# Shaping a minibinder against Parashewanella avidin

The starting design was a 65-residue minibinder with one strand and three helices, set against avidin from Parashewanella mainly through its strand and the end of helix 3.

Target sequence: MKRLFHIAIFALSFTSLNTFCQSNFGARRLIGTWKNERGSTLTITQTENDDFIGTFITAVADTKSCIGYPIPFKGSSNGNALAISMSLKDCGSPTTIAMVGNVSKDNKTLDTIYLVQNKGLDSWKARITGHDLYFNVN

Starting binder: DDDDYTYTIDDLLSFFGSREELLEFLKKAYKFFKSLENATTNEDDRKYYKEFREFIQQLLAAFII

Co-folded model of the target and the binder:
């Protein structure tokens, strides 16, 4: 008459183990899709320690061939801090983008400052900066 | 230096009601300065129109995010 008791104890043990599995992998907690207010996405697909790669897809662009076009990016993390770089040449934009950001403690938001640089322009005047906020869609 | 200029999209958005309004303004300004650049016969004026057009083009590039 103790089989139901042993099953309940075993089930509780499994739930505790699942909670611990996510905290031990460098950049792995960043894997997933991060979406800004305009619908553009940073999708982190693979990590190696604190380094990561993924795909940027913009929902908005002056260069129409870039809308919906998957652009590869590379990045590095240090705790909740990260940096990302990408080139948009493959979709016909003259642009490179660099970002630095901060991931919230609850892993829900990524707060960024970005730099946009066009090719073929003289000087730092071609460099534009802005602020952008991404939300984890998971 | 007079050439040391950094411009933020966030500062521009503070003067407009929306991202869409800013984008519409920038597209119109691009066409306007491009037209002046093409039409003028004064080389000094053409240089200024080109510089303004190029600056607007850089701001438009930031709408890739």
């Amino acid at each position: 008459m103790k089989r139901l008791f042993h099953i309940a104890i075993f089930a509780l043990s499994f739930t505790s183990l699942n909670t611990f599995c996510q905290s031990n992998f460098g950049a792995r907690r960043l894997i997933g899709t991060w979406k800004n207010e305009r619908g553009s996405t940073l999708t982190i697909t693979q990590t190696e320690n604190d380094d990561f790669i993924g795909t940027f897809i913009t929902a908005v662009a002056d260069t129409k061939s870039c809308i919906g076009y998957p652009i590869p990016f590379k990045g590095s993390s240090n705790g909740n801090a990260l940096a990302i770089s990408m080139s948009l040449k493959d979709c016909g934009s003259p642009t490179t983008i660099a970002m630095v950001g901060n991931v919230s403690k609850d892993n829900k938001t990524l707060d960024t400052i970005y730099l946009v640089q066009n090719k073929g322009l003289d000087s730092w005047k071609a460099r534009i900066t802005g602020h952008d906020l991404y939300f984890n869609v998971n | 230096d007079d050439d040391d200029y950094t411009y933020t999209i966030d500062d521009l958005l503070s003067f407009f009601g929306s991202r869409e309004e800013l984008l519409e303004f920038l597209k119109k300004a691009y066409k306007f300065f491009k037209s002046l650049e093409n039409a003028t016969t004064n080389e000094d004026d053409r240089k200024y129109y080109k510089e303004f057009r190029e600056f607007i083009q850089q701001l438009l590039a930031a709408f890739i995010i």

Binder Tyr7 and Ile9 formed backbone hydrogen bonds with target Thr129, while binder Gln58 and Leu59 rested against target Ile128. At the binder's C terminus, Ile64 met target Ala61, Cys66 and Leu88, and Ile65 met target Ile97 and Tyr114. All structures were computed, and each effect came from comparing predictions rather than measurements.

## The two ends of the chain

In step 1, the Y5S/I64F variant was predicted to lose affinity and was dropped. It could not be placed reliably on the target. Phenylalanine may have crowded the site of binder Ile64, but the simultaneous strand mutation left the cause open.

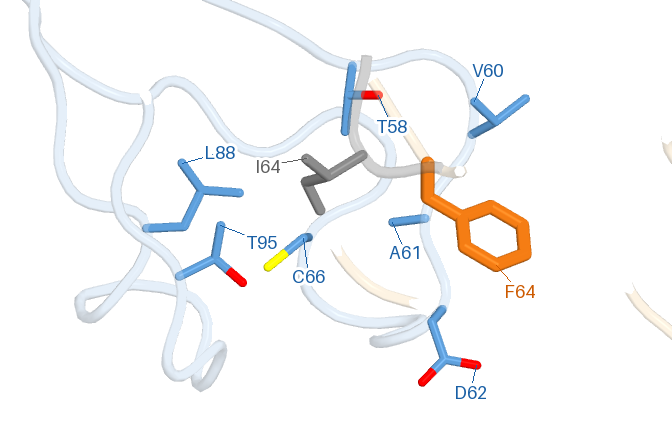
I64F, with the old side chain gray, the new one orange and target residues, including Thr58, Cys66 and Leu88, blue. Throughout, dashed lines are the polar contacts of just the one model drawn; the discussion ignores those that don't recur across predictions.

In step 2, I9H/L59I was expected to bind on par with the start, which was retained. Binder His9 gained a hydrogen bond to target Tyr114, while binder position 59 lost its contact with target Ile128. Gain and loss may have cancelled.

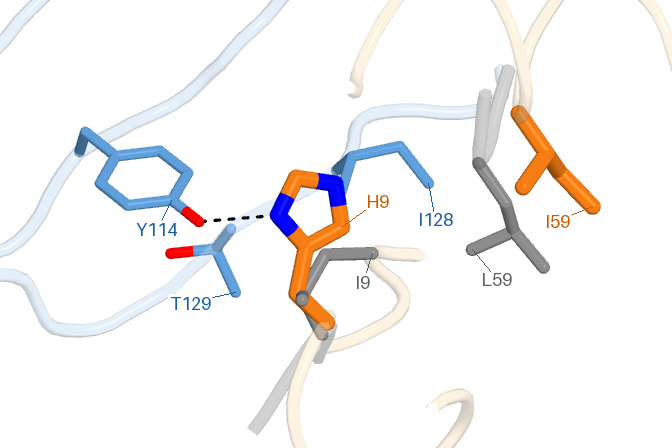
I9H/L59I beside target Tyr114, Ile128 and Thr129.

In step 3, D4L/E51R rendered the binder more potent in the prediction, making it the best design so far. Binder Asp4 had only grazed target Trp124, whereas Leu4 lay against target Lys125 and Arg127, whose long side chains offer nonpolar surface. Binder Arg51 made no stable contact here, though a contribution could not be excluded.

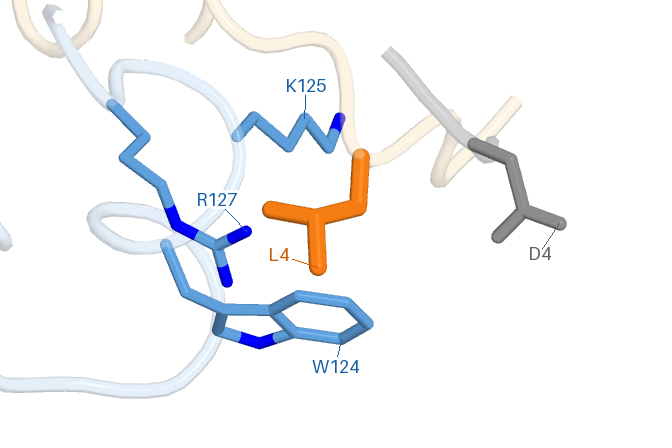
D4L near target Trp124, Lys125 and Arg127, with the old binder laid onto the new pose.

Step 4 checked I9F/A62Y computationally; it looked like a large downgrade and was discarded. No dependable complex emerged. Binder Ala62 had sat against target Val116 and Ile128, where an aromatic ring perhaps had too little room.

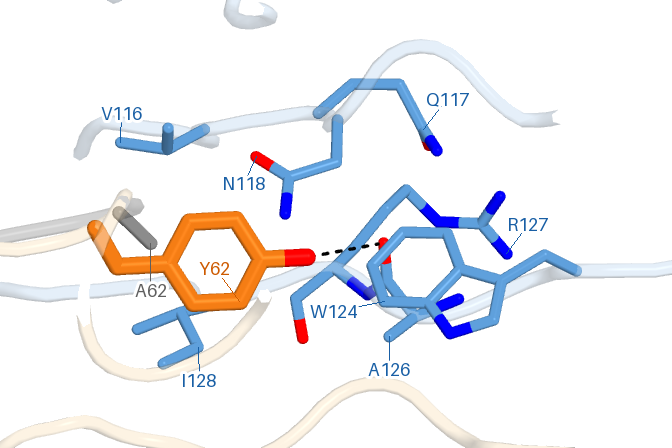
A62Y among target Val116, Asn118, Ala126 and Ile128.

In step 5, the D10E/I65L variant gained predicted affinity and was carried forward. Binder Glu10, one carbon longer than aspartate, reached target Gly130 and hydrogen-bonded to the backbone of target His131. Binder Leu65 exchanged target Met99 and Val116 for Phe56, and its backbone bonded to target Asn36 and Ser40 as well as Arg38. Either mutation could have supplied the gain.

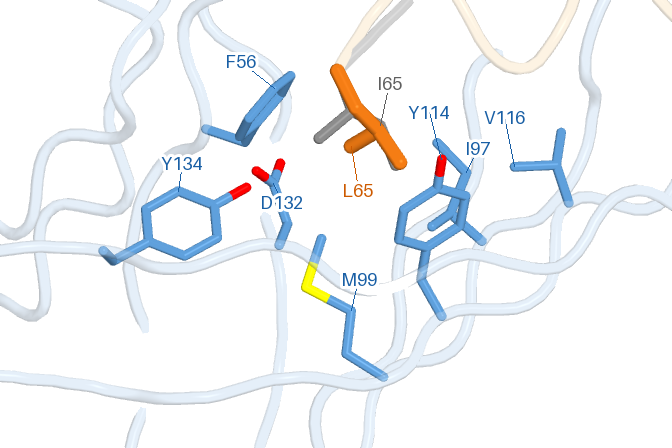
I65L among target Phe56, Ile97, Met99 and Tyr114.

## The strand and the end of helix 3

In step 6, D2N/Y5F was expected to bind more weakly than the best design so far and was set aside. Binder Phe5 kept the backbone bonds to target Lys125 and Arg127, and binder position 2 had little contact to lose. Helix 3, however, lost contacts with target Trp124 and Ala126, suggesting an indirect effect.

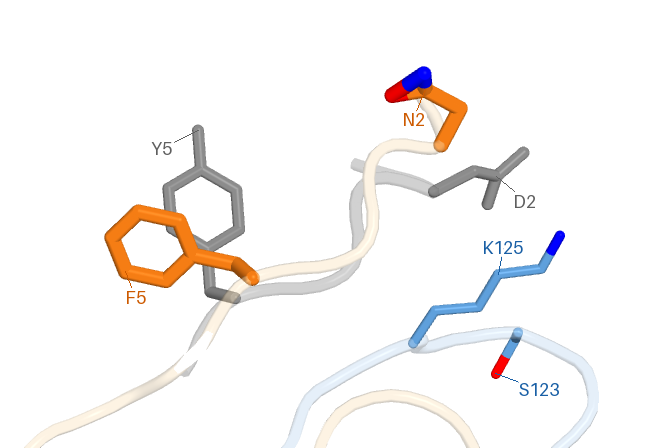
D2N/Y5F near target Ser123 and Lys125.

In step 7, A61V/I64L left the modelled binder far less potent and was rejected. Its placement became uncertain. Binder Ala61 had just brushed target Val116 and Asn118, and binder Ile64 had fitted against target Thr58, Ala61 and Leu88. Added bulk or altered branching may have disturbed this helix end.

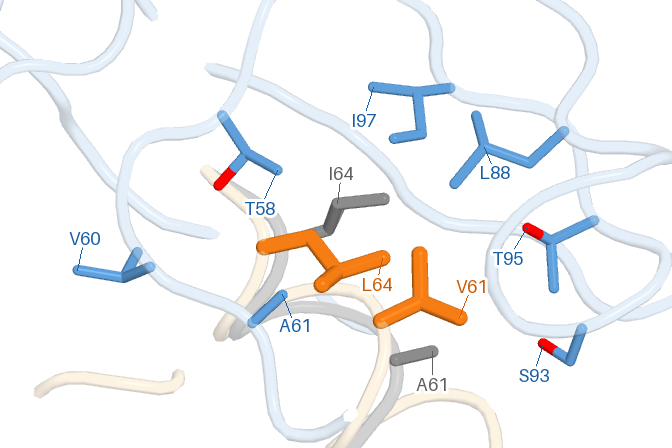
A61V/I64L near target Thr58, Leu88, Thr95 and Ile97.

Step 8 examined Y5I/T8S, which was computed to be an upgrade and was kept. Binder Ile5 preserved the backbone bonds to target Lys125 and Arg127, while binder Ser8 made less contact with target Thr129 than threonine had. The contacts did not explain the gain, although isoleucine's preference for strands may have helped.

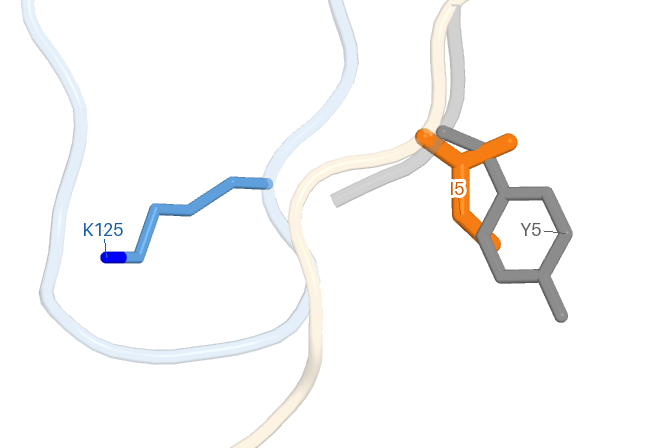
Y5I beside target Lys125.

In step 9, the L59Y/A62L variant lost much predicted affinity and was dropped. Binder Leu62 reached beyond target Ile128 to Val116, Asn118, Ala126 and Arg127, but binder Tyr59 found no lasting partner, and binder Lys27 lost its salt bridge to target Asp62. More contacts need not mean a better fit, since a large side chain can displace its surroundings.

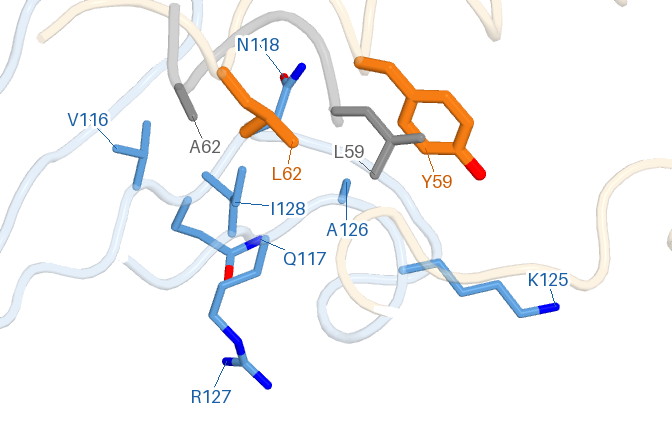
L59Y/A62L near target Val116, Asn118, Ala126 and Ile128.

In step 10, Y48L/A62V was expected to show weaker binding and was not adopted. Binder Leu48 lost the contact that tyrosine had made with target Trp124, while binder Val62 touched target Tyr114 in addition to Ile128. Either the lost aromatic packing or valine's poorer suitability for helices could have been responsible.

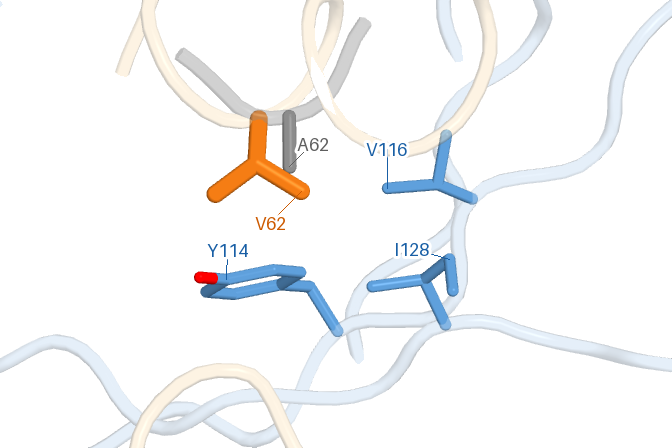
A62V beside target Tyr114, Val116 and Ile128.

## The strand, helix 1 and the C-terminal contacts

In step 11, T6I/I9F/F63I/I64M made the binder more potent in the prediction, and all four mutations were carried forward. Binder Ile6 traded a hydrogen bond to target Arg127 for nonpolar contact with target Leu115. The flexible binder Met64 reached target Cys66 and Cys91 in place of Ala61 and Leu88, keeping its backbone bond to target Thr58.

Binder Phe9 retained the backbone bond to target Thr129, and binder position 63 remained peripheral. No single mutation could be credited, but the tolerance of Phe9 pointed to A62Y as the likelier problem in step 4.

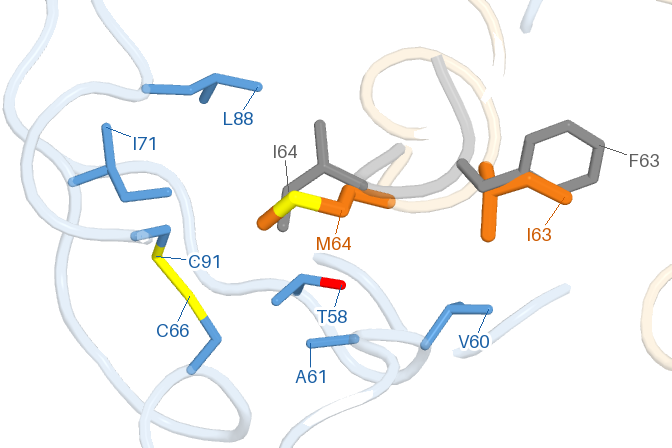
F63I/I64M near target Thr58, Val60, Cys66 and Cys91.

Step 12 checked A62S/L65V, a large computed downgrade that was discarded. The complex could no longer be modelled with confidence. Binder Leu65 had occupied a hydrophobic pocket of target Phe56, Ile97, Met99 and Tyr114. Valine may have underfilled it, or binder Ser62 may have placed an unsatisfied hydroxyl beside target Tyr114.

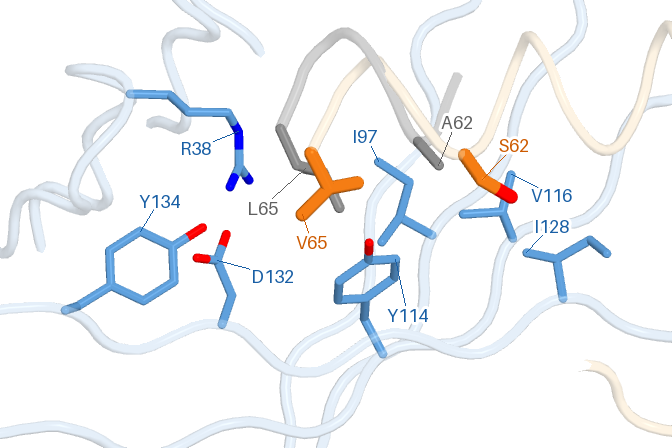
A62S/L65V near target Ile97, Tyr114, Val116 and Ile128.

In step 13, the F9L/R51E variant lost predicted affinity and was set aside. Binder Leu9 still bonded to the backbone of target Thr129, and binder Glu51 still touched target Trp124, so the contacts gave no explanation. Arginine can interact favorably with an aromatic face, which might have mattered.

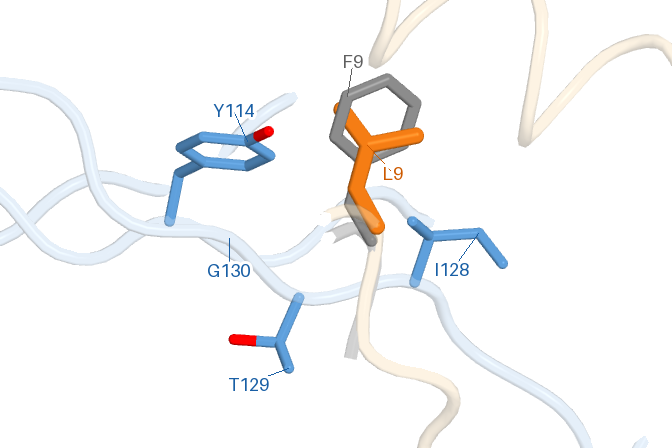
F9L beside target Tyr114, Ile128, Thr129 and Gly130.

In step 14, E10I/A61E was expected to bind far more weakly and was rejected. No reliable binding arrangement was found. Isoleucine could not replace the side-chain hydrogen bond from binder Glu10 to target His131, and binder Glu61 brought charge and bulk where alanine had met target Thr95. Either could have been costly.

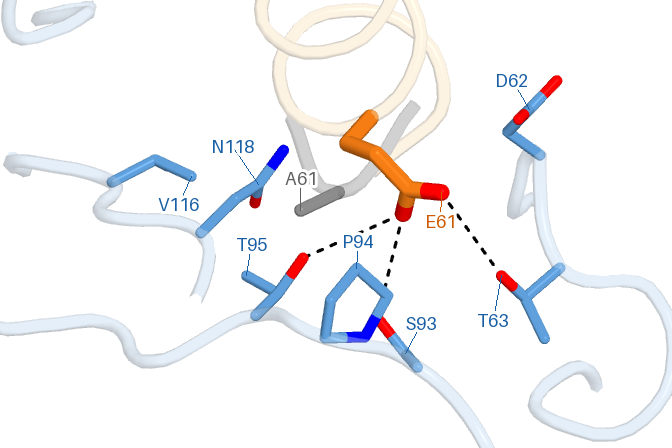
A61E near target Asp62, Pro94, Thr95 and Val116.

In step 15, I6K/K47D rendered the modelled binder less potent and was dropped. Binder Lys6 kept the contacts with target Leu115 and Thr129, and binder position 47 stayed off the interface. The contacts left the loss unexplained, though lysine may have been unwelcome near target Arg127.

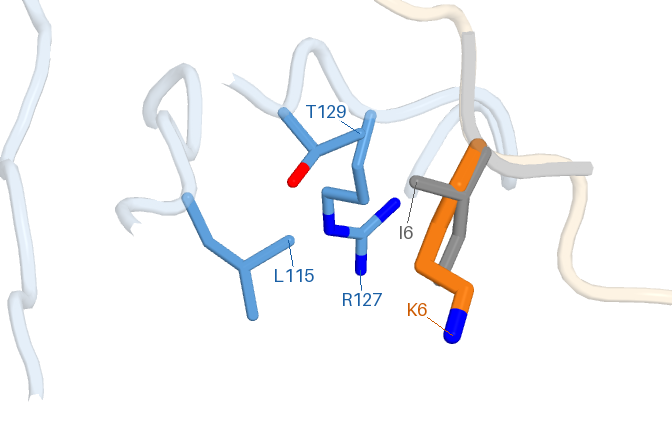
I6K beside target Leu115, Arg127 and Thr129.

## The middle of helix 3 and the rim

Step 16 examined Q57E/Q58M; it looked like an upgrade in the computation and became the best design so far. Binder Glu57 kept its contacts with target Pro94 and Asn118 and added a backbone hydrogen bond with target Ser93. Binder Met58 gave up a hydrogen bond to target Ala126 but lay across target Val116, Gln117, Asn118, Ala126 and Ile128. That partly nonpolar surface plausibly suited methionine, although neither mutation was tested alone.

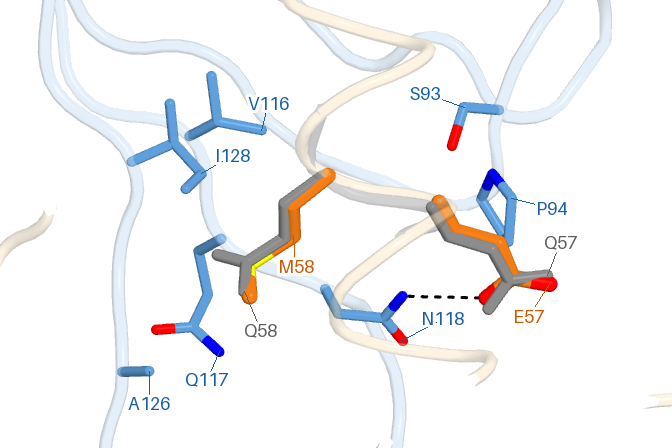
Q57E/Q58M among target Ser93, Pro94, Val116, Asn118 and Ile128.

In step 17, the A39T/K50R variant kept about the same predicted affinity and was not adopted. Binder Arg50 formed a salt bridge with target Asp122, which lysine had only skimmed, while binder Thr39 made no stable contact. Exposed salt bridges often add little because water competes for both charges.

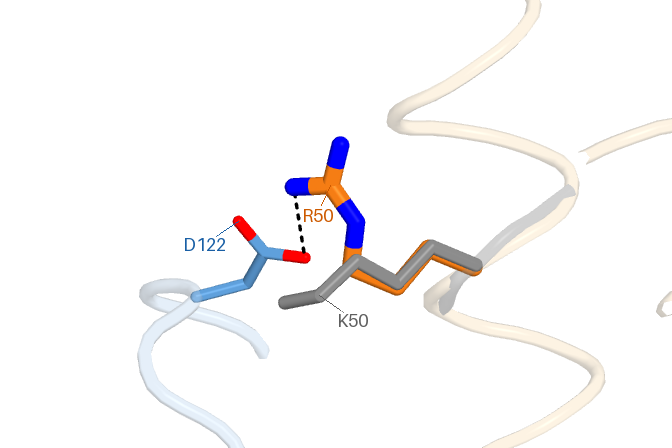
K50R beside target Asp122.

In step 18, N42D/K50R was expected to bind on par with the best design so far, which was retained. Binder Asp42 lay in a loop off the interface, and binder Arg50 again paired with target Asp122. The repeated result suggested that this bridge was worth little.

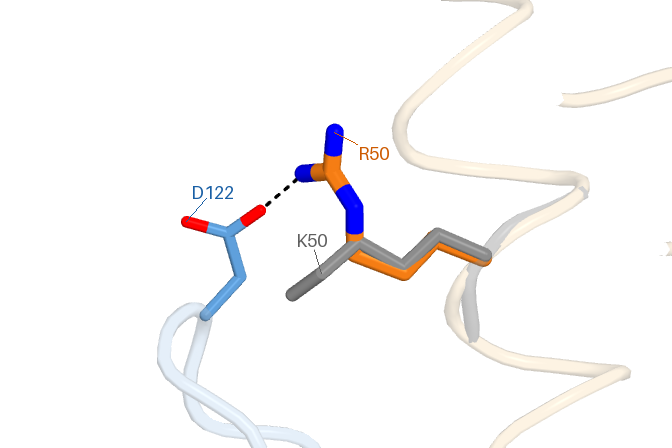
K50R with target Asp122.

## The whole interface

The overall best design came from step 16. It was predicted to bind far better than the start, with a confidently modelled interface.

Final binder: DDDLIIYSFEDLLSFFGSREELLEFLKKAYKFFKSLENATTNEDDRKYYKRFREFIEMLLAAIML

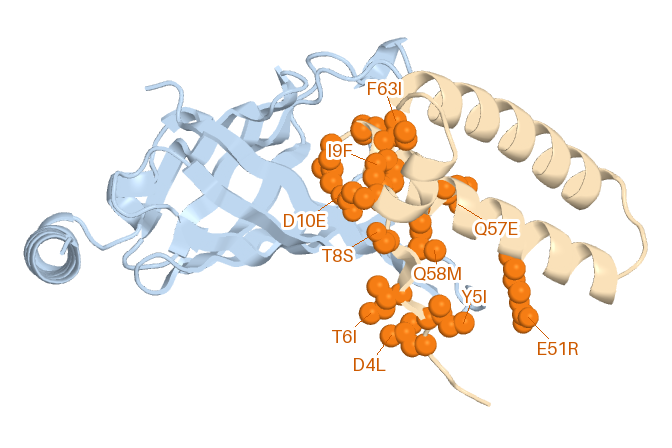
The final complex, with the target pale blue, the binder pale orange and side chains that differ from the start as orange spheres.

The predictions favored a binder whose backbone at positions 5, 7 and 9 paired with target Lys125, Arg127 and Thr129. The preferred design supported this pairing with Leu4, strand-forming isoleucines at 5 and 6, and Glu10 reaching the backbone of target His131. Along helix 3, binder Arg51 and Phe55 covered target Trp124, polar Glu57 bonded to target Asn118, and nonpolar Met58 lay over target Val116 and Ile128. At the binder's C terminus, the favored residues were a flexible methionine at 64, beside target Cys66, and leucine at 65, in the hydrophobic pocket with its backbone bonded to target Asn36, Arg38 and Ser40.

The predictions also favored keeping alanine at binder positions 61 and 62, since every variant with a larger or more polar residue there fared worse. Variants with Lys6, Ile10, Phe64, Leu64 or Val65 in the binder were likewise disfavored, and an added salt bridge at the rim brought no clear benefit. Because mutations always came in groups, each of these single-position preferences remained an inference.